# Fitting a helical minibinder to the loops of a cytochrome c

The target, a class IC cytochrome c from Pseudomonadota, poses an awkward chemical problem. The site is built from loops and short stretches of helix, rich in alanine, glycine and proline. Nonpolar patches lie beside exposed backbone groups and an occasional charge, so a binder faces both surfaces that shed water readily and groups that hold on to it.

Target sequence: MIKRSLLLSLLLVAGGLHAQDQAAPDLAKAKQTAETICAGCHGADGNSPAPTFPKLAGQHADYVAKQLRNFKASGDKPAERANPIMGGMVAALDENDMKALGLYFASQTQKPDASKSPELAKLGQNIWRAGIPAKNVPACAGCHGPTGAGVPALFPRIGGQYADYTEAQLKAFRDGGRKNDPALMMQTIALKLTDPEMKAVADYAAGLH

Starting minibinder: MLDFRKYSEDELLEMGLEALRQVAASDASKEEQNRFIIAQHNFFAAVAKYGDDKTPETYKELEKKYKEMMAEFNKILLR

Predicted complex (target, then binder):
């Protein structure tokens, strides 16, 4: 009786140890990858110098890893988030690399962008905090939080992100160019937004931190 | 049963956001997460409508969507 209980306990412990060992990311390798491969577009610390390339600094680790997986094609299946540039960049990355890069960028401090138009910021603030009730658009703050900090694993930080990048993503969700959103929720929202509304909320979010 | 008239819109949104944080930290399947996210979207839309026009009809809808969101939440977190 005692020997069988000890054997079951040892099997459970061994299984747990194997899972933990397989999940341990190599952060030193991730830092090196970030400083060589990723840095040209995203900056070595994830503070991209140009609005066309998103800031990765301070982004949730699981969100970064998910996007890296979603850029990568799987056998004959197209990538869940097709992008010719990022598809090439992630081609050689394995799951451990992607998890470790997520942890690396999550540990970095974002240098937030700023709102550039007071008029857009006023409209954007209203959409962010109150949504558009007549169109069944809920407040953005309900999922992304009042400061745009997001929710780990499910909703990204968009506070402090370049307005041009955020607007481009809203358009991509609306037009079907990006379909990797959970439950197609960002597509559902983006279909209800006009171009001026997208530009306004993107400008407002750029100044959140 | 909560009396939603006692809460600001920001407080109602925070109730849904807190539920989302707990679902995100759980071991929920992708299908479970998706059902919760749809229900939460509908709750937040009802919060916005109630905030815009406070009627018995918009209050009833808010109550219904809250219950639907909490039903999905409980399937994940309490089972």
């Amino acid at each position: 009786m005692i020997k069988r209980s000890l054997l079951l306990s040892l099997l459970l412990v061994a299984g747990g140890l194997h899972a933990q060992d397989q999940a341990a990311p190599d952060l030193a390798k991730a830092k090196q990858t970030a400083e060589t491969i990723c840095a040209g577009c995203h900056g070595a610390d994830g503070n991209s110098p140009a609005p066309t390339f998103p800031k990765l600094a301070g982004q949730h680790a699981d969100y970064v890893a998910k996007q890296l997986r979603n850029f990568k094609a799987s056998g004959d299946k197209p990538a869940e988030r097709a992008n010719p540039i990022m598809g090439g960049m992630v081609a050689a990355l394995d799951e451990n690399d992607m998890k470790a890069l997520g942890l690396y960028f999550a540990s970095q401090t974002q240098k937030p962008d700023a709102s550039k138009s007071p008029e857009l910021a006023k409209l954007g603030q209203n959409i962010w905090r109150a949504g558009i009730p007549a169109k069944n658009v809920p407040a953005c703050a309900g999922c992304h939080g009042p400061t745009g900090a997001g929710v780990p694993a499910l909703f990204p930080r968009i506070g402090g992100q370049y307005a041009d990048y955020t607007e481009a993503q809203l358009k991509a969700f609306r037009d079907g160019g990006r379909k990797n959103d959970p439950a197609l929720m960002m597509q559902t929202i983006a279909l209800k937004l006009t171009d001026p509304e997208m530009k306004a909320v993107a400008d407002y979010a750029a100044g959140l931190h | 049963m909560l009396d939603f008239r006692k809460y600001s819109e920001d407080e109602l949104l925070e109730m849904g956001l807190e539920a989302l944080r707990q679902v995100a930290a759980s071991d929920a399947s992708k299908e479970e997460q998706n059902r919760f996210i749809i229900a939460q979207h509908n709750f937040f839309a009802a919060v916005a409508k109630y905030g815009d026009d406070k009627t018995p009809e918009t209050y009833k809808e808010l109550e219904k969507k809250y219950k639907e969101m909490m039903a999905e939440f409980n399937k994940i977190l309490l089972r």

All structures and effects on binding described here are computed, not measured.

The 79-residue binder meets the target with helices 1 and 2. Each design makes one edit to the reference, the highest-ranking binder so far, which at first is the starting sequence. Edits always concern the binder, and the target's residues are identified as such.

## The start of helix 1 and the middle of helix 2

The first design carries E9->R, at a helix 1 glutamate that has no lasting contact with the target. The edit is predicted to be strongly beneficial, and this design becomes the reference. R9 lies against target R129 and A130 and hydrogen-bonds to the backbone of target R129, while binder L13 gains contact with target G142. Arginine's reach probably earns enough to outweigh the closeness of two positive charges.

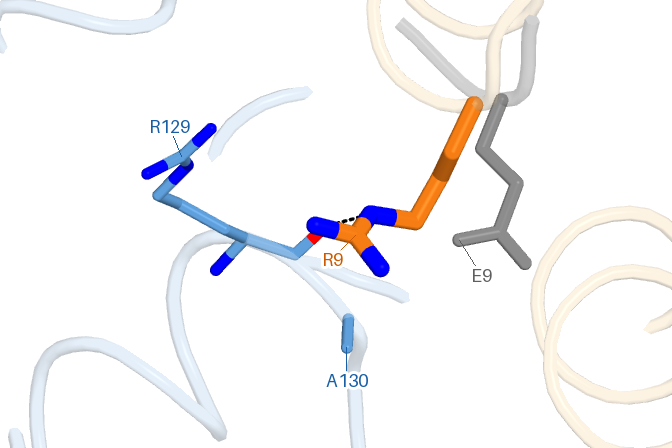
E9->R beside target R129 and A130, with the old side chain in gray, the new one in orange and target residues in blue. Dashes in these pictures mark polar contacts in a single prediction; a bond that most other predictions lack is treated as absent in the text.

On helix 2, H41->R replaces a histidine that rests on target P138 and M185. This design ranks far lower than the reference. The arginine keeps target M185 and reaches T188 but leaves P138, and binder N34 loses its hydrogen bond to the backbone of target A183. A compact ring seems to fit here better than a long, charged chain.

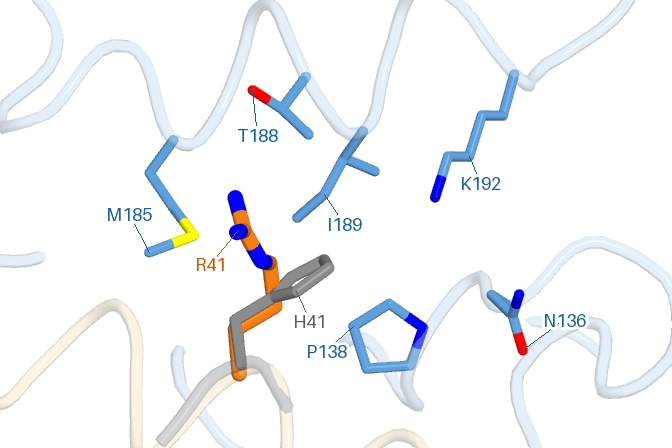
H41->R among target P138, M185, T188 and their neighbors.

A45->S adds a hydroxyl to an alanine that only grazes target N136 and P138. The edit is predicted to be neutral and is not kept. Serine makes the same faint contact, so it probably has little to gain or lose.

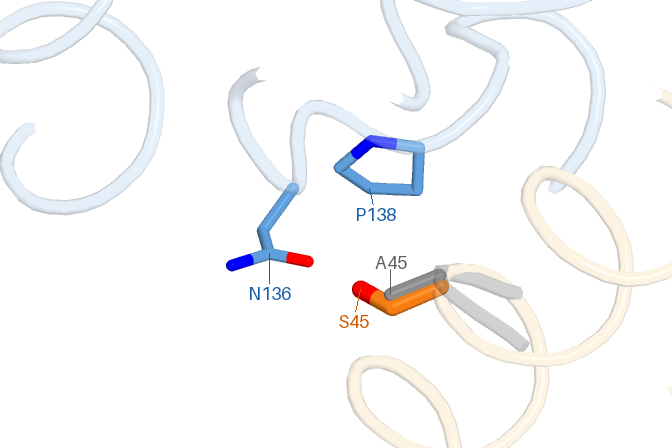
A45->S near target N136 and P138.

## The contact faces of both helices

L13->E puts an acid in place of a helix 1 leucine that sits against target A139 and G142. It is predicted to weaken binding greatly. Glutamate merely brushes target R129, A139 and A141, and binder R9 loses its hold on target R129. Even with that positive charge nearby, this spot appears to prefer a nonpolar partner.

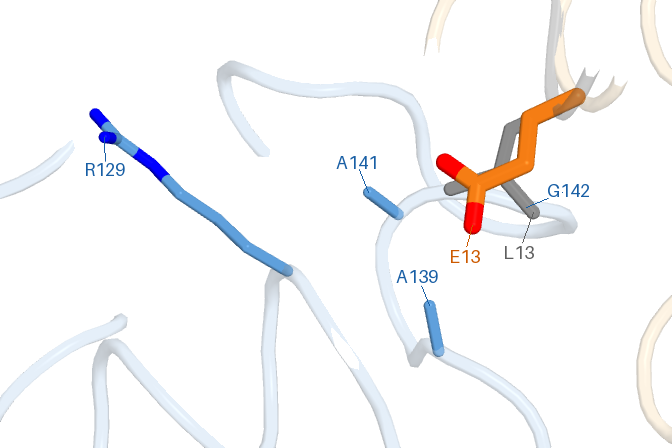
L13->E with target R129, A139, A141 and G142.

Binder D10 forms a salt bridge with target R129, and D10->W exchanges it for a large aromatic residue. The change is predicted to be highly damaging. The variant cannot be placed reliably on the target, so its contacts are unknown. Loss of the charge pair is a plausible cause, as is the added bulk.

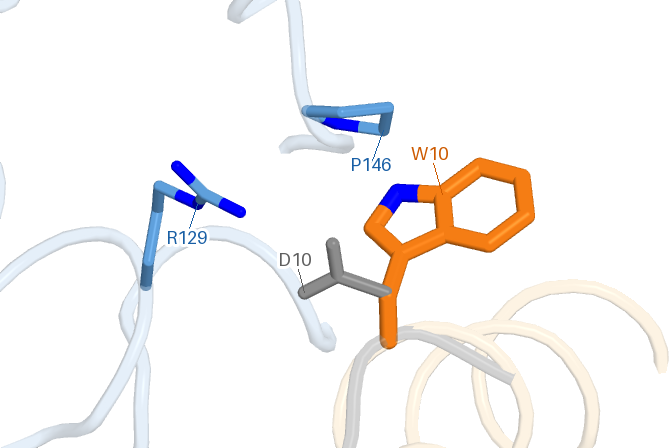
D10->W near target R129 and P146, with the variant laid onto the reference pose.

I37->T alters a helix 2 isoleucine that contacts target F155 and M185. The design ranks much lower, and no dependable bound arrangement emerges. Threonine keeps the branched shape but is shorter and polar, which likely makes it a poor cover for these oily side chains.

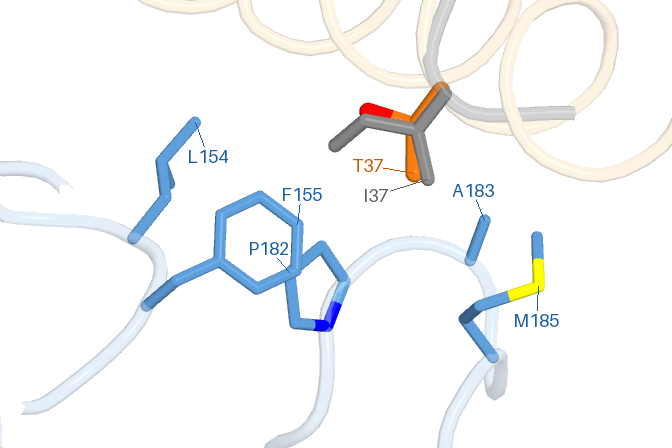
I37->T with target L154, F155, P182, A183 and M185.

Back on helix 1, R21->G removes a side chain that leans on target V151. The predicted effect is strongly deleterious. Glycine hardly reaches the valine, and a new contact between binder I38 and target M185 does not compensate. The cost may come from both the lost packing and glycine's tendency to loosen a helix.

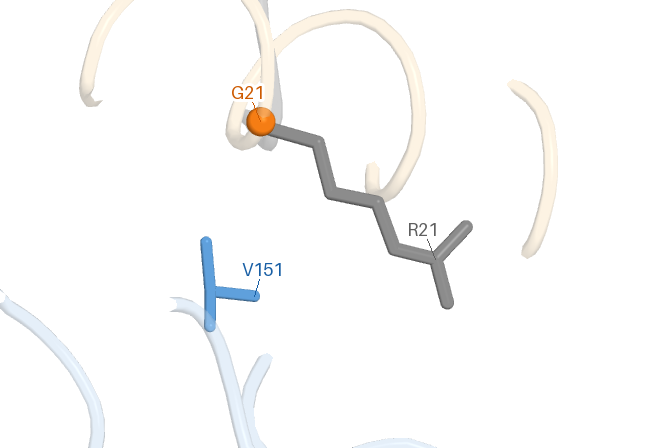
R21->G opposite target V151.

## Around target P133 and C143

A48->L enlarges a helix 2 alanine that touches target P133. This edit is predicted to be very damaging. The model gives no trustworthy placement for the binder, but one possible explanation is that leucine needs more room than the target loop leaves.

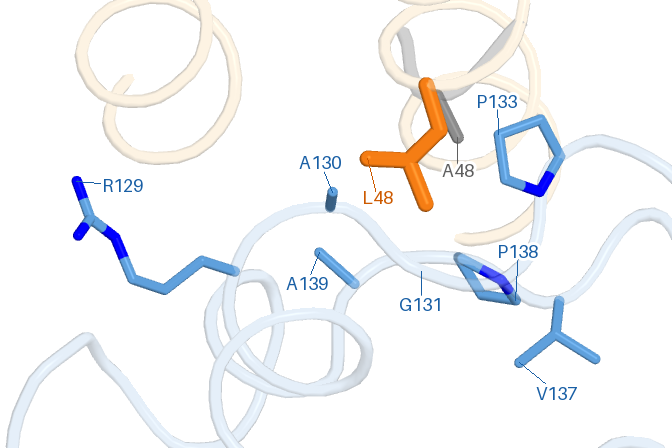
A48->L laid onto the reference pose, near target P133, V137, P138 and A139.

A48->I offers the same target proline an isoleucine in place of the alanine. It ranks far below the reference, again with an uncertain bound position. Moving the branch closer to the backbone does not help, which suggests that size matters more than the particular shape.

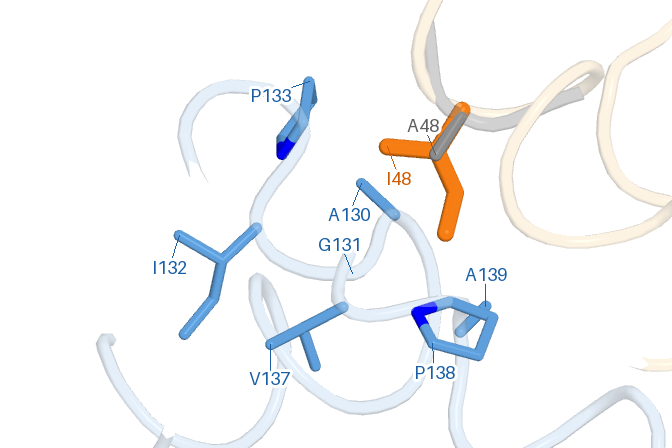
A48->I laid onto the reference pose, near target I132, P133, V137 and P138.

In the middle of helix 1, L17 covers target C143, and L17->N swaps it for a polar amide. Binding is predicted to weaken sharply. Asparagine hydrogen-bonds to the backbone of target G142 and C143, while binder L20 leaves target C143 and picks up target L154. The new bonds probably do little more than replace bonds to water, and so fail to repay the lost nonpolar packing.

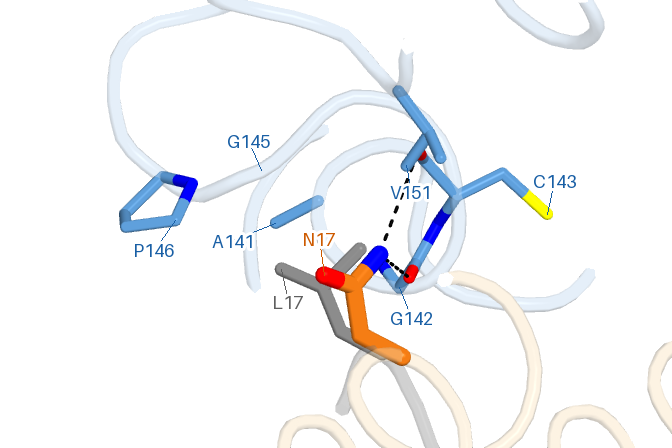
L17->N with target G142, C143 and surrounding residues.

K49->E reverses the charge of a helix 2 lysine that lies along target P133 and hydrogen-bonds to target N136. The design falls far down the ranking. Glutamate loses the hydrogen bond and only skims the proline. Lysine likely suits this loop because it combines a long hydrocarbon stem with a hydrogen-bond donor at its tip.

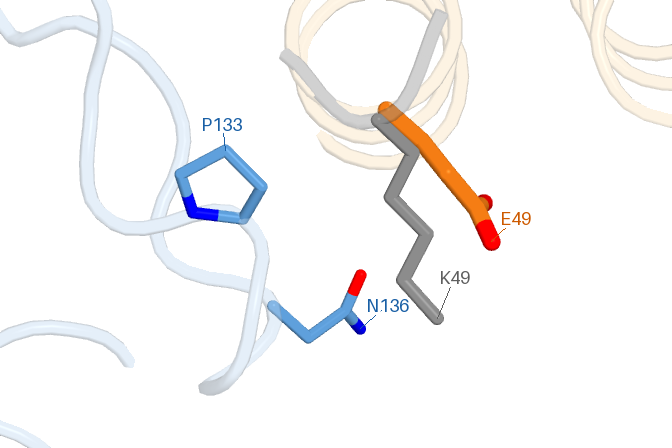
K49->E beside target P133 and N136.

## Helix 1, from target A139 to V151

L13->Y places an aromatic ring where leucine meets target A139 and G142. It is predicted to be markedly deleterious. Tyrosine retains only the alanine contact, and packing is lost along the helix: binder R9 from target R129, binder L20 from target C143, and binder R21 from target V151. The larger ring may shift the helix. Together with the glutamate result, this suggests a need for both moderate size and nonpolar character.

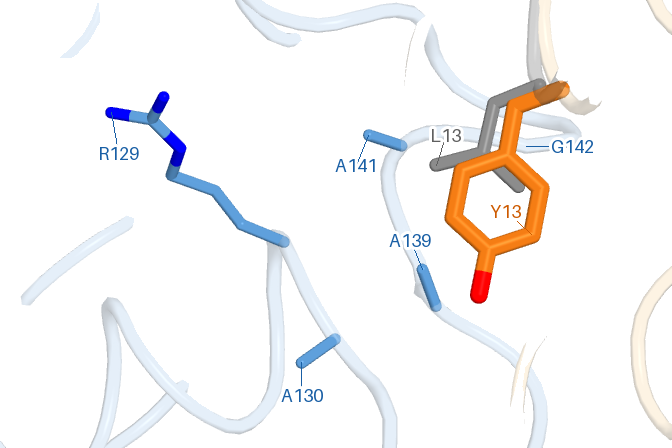
L13->Y with target R129, A130, A139, A141 and G142.

R21->Y introduces tyrosine in place of the arginine resting on target V151. The edit is predicted to be tolerated, with about the same rank, and the reference keeps R21. Tyrosine contacts target V151 and P152 and hydrogen-bonds to the backbone of target G150, but binder L17 loses target C143, so gains and losses may cancel. Unlike glycine, both arginine and tyrosine are long enough to cover the valine, which seems to matter more than charge.

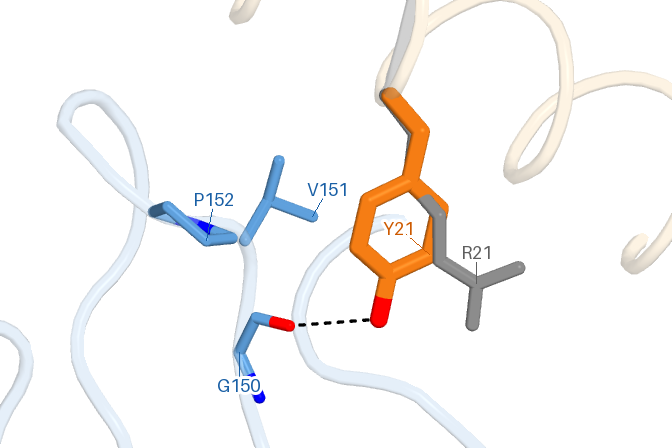
R21->Y beside target G150, V151 and P152.

## The later turns of helix 2

A48->M replaces the alanine next to target P133 with a flexible, unbranched chain. The design ranks much lower and has no well-defined docking position. Methionine thus behaves like leucine and isoleucine, supporting the inference that there is space here only for something small.

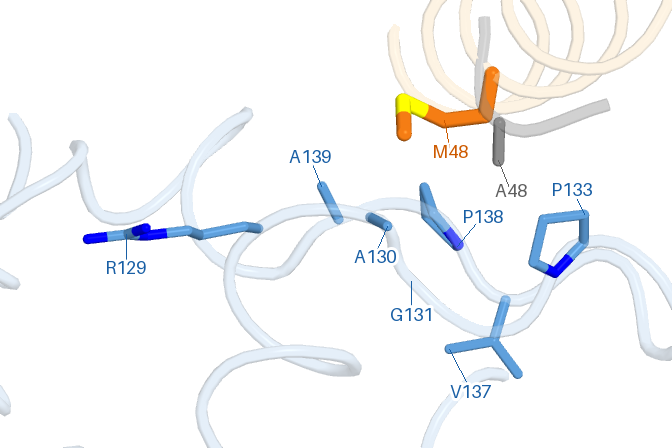
A48->M laid onto the reference pose, near target P133, V137, P138 and A139.

One turn away, F44->L changes a phenylalanine that presses on target G142 and C143 in the reference. The edit is predicted to strengthen binding substantially, and this design, carrying both R9 and L44, becomes the reference. Leucine settles against target P138 and G142. Binder Q40 gains a hydrogen bond to the backbone of target G142, although binder L13 loses contact with that glycine. The smaller side chain may let helix 2 seat more comfortably, so part of the benefit could come through a neighbor.

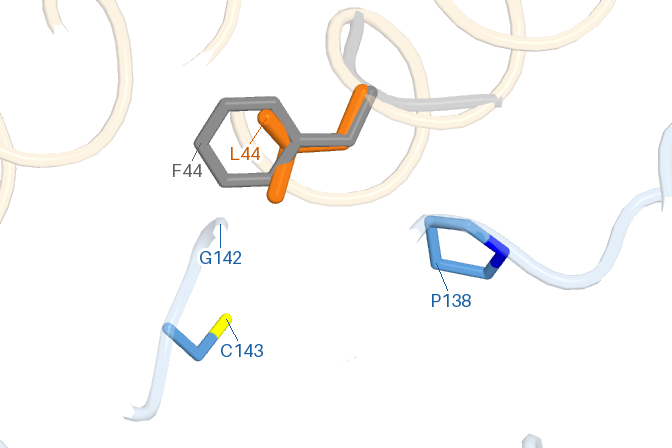
F44->L with target P138, G142 and C143, with the previous binder laid onto the new pose.

## Helix 3 and the rim near target R129

F73->I edits a helix 3 phenylalanine that makes no persistent contact with the target. The predicted effect is neutral, and F73 stays. Isoleucine does not engage the target either, as expected for a position outside the interface.

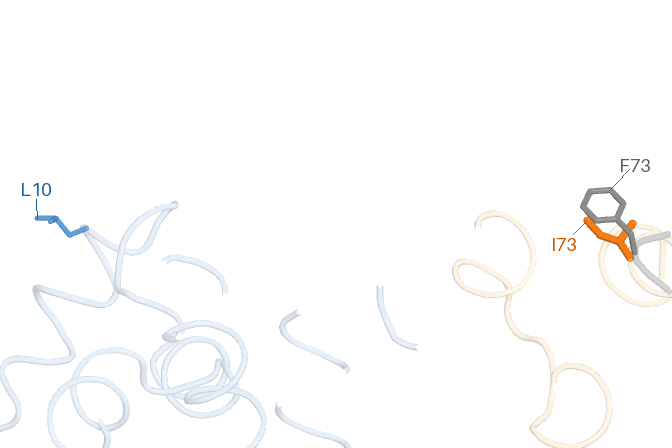
F73->I, with target L10 also drawn.

L13->K puts a positive charge on the position where leucine now touches target A139. The edit is predicted to be severely damaging. Lysine hydrogen-bonds to the backbone of target R129, while binder R9 loses its own bond and packing there. New contacts from binder I37 to target P182 and from binder A45 to target N136 do not make up the difference. Like glutamate and tyrosine, lysine appears to give up leucine's snug nonpolar fit and to disturb R9.

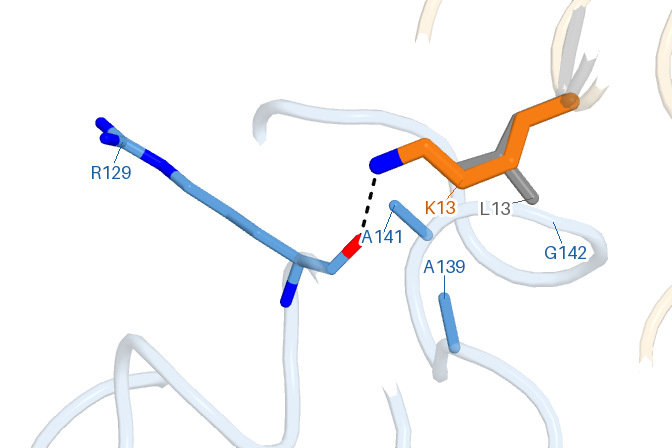
L13->K with target R129, A139, A141 and G142.

## The interface as a whole

The best design overall combines E9->R and F44->L. It ranks far higher than the start, and its interface is modelled with confidence.

Final sequence: MLDFRKYSRDELLEMGLEALRQVAASDASKEEQNRFIIAQHNFLAAVAKYGDDKTPETYKELEKKYKEMMAEFNKILLR

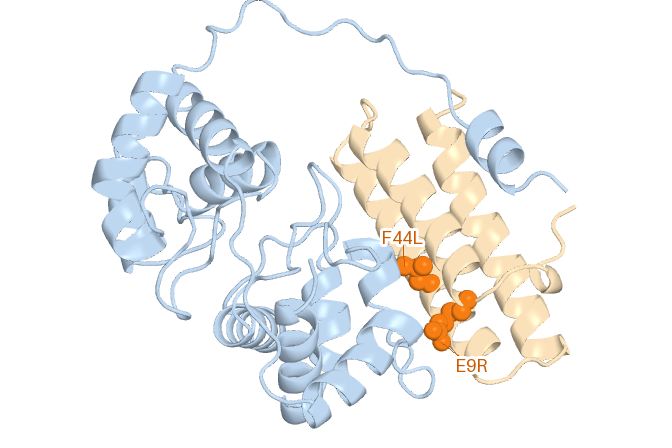
The final complex, with the target in pale blue, the binder in pale orange and the side chains from E9->R and F44->L as orange spheres.

On helix 1, the predictions favor a polar rim beside a nonpolar stripe. Binder R9 engages the backbone of target R129, and binder D10 pairs with its charge. Leucines at positions 13 and 17 cover target A139, G142 and C143, and position 21 needs enough side chain to reach target V151, whether arginine or tyrosine.

On helix 2, they favor isoleucine at 37 against target F155 and M185, histidine at 41 against target P138 and M185, and leucine over phenylalanine at 44. Near target P133 and N136, they favor a small alanine at 48 and lysine at 49. Binder L20, A24, N34, I38, Q40 and D52 also contact the target, but their preferences are untested.

The predictions argue against charge or aromatic bulk at 13, small polar residues at 17 and 37, glycine at 21, arginine at 41 and large side chains at 48, as well as tryptophan at 10 and charge reversal at 49. Hydrogen bonds to this target's exposed backbone accompany the favored edits, but the predictions give no reason to sacrifice a well-fitted nonpolar contact to obtain one.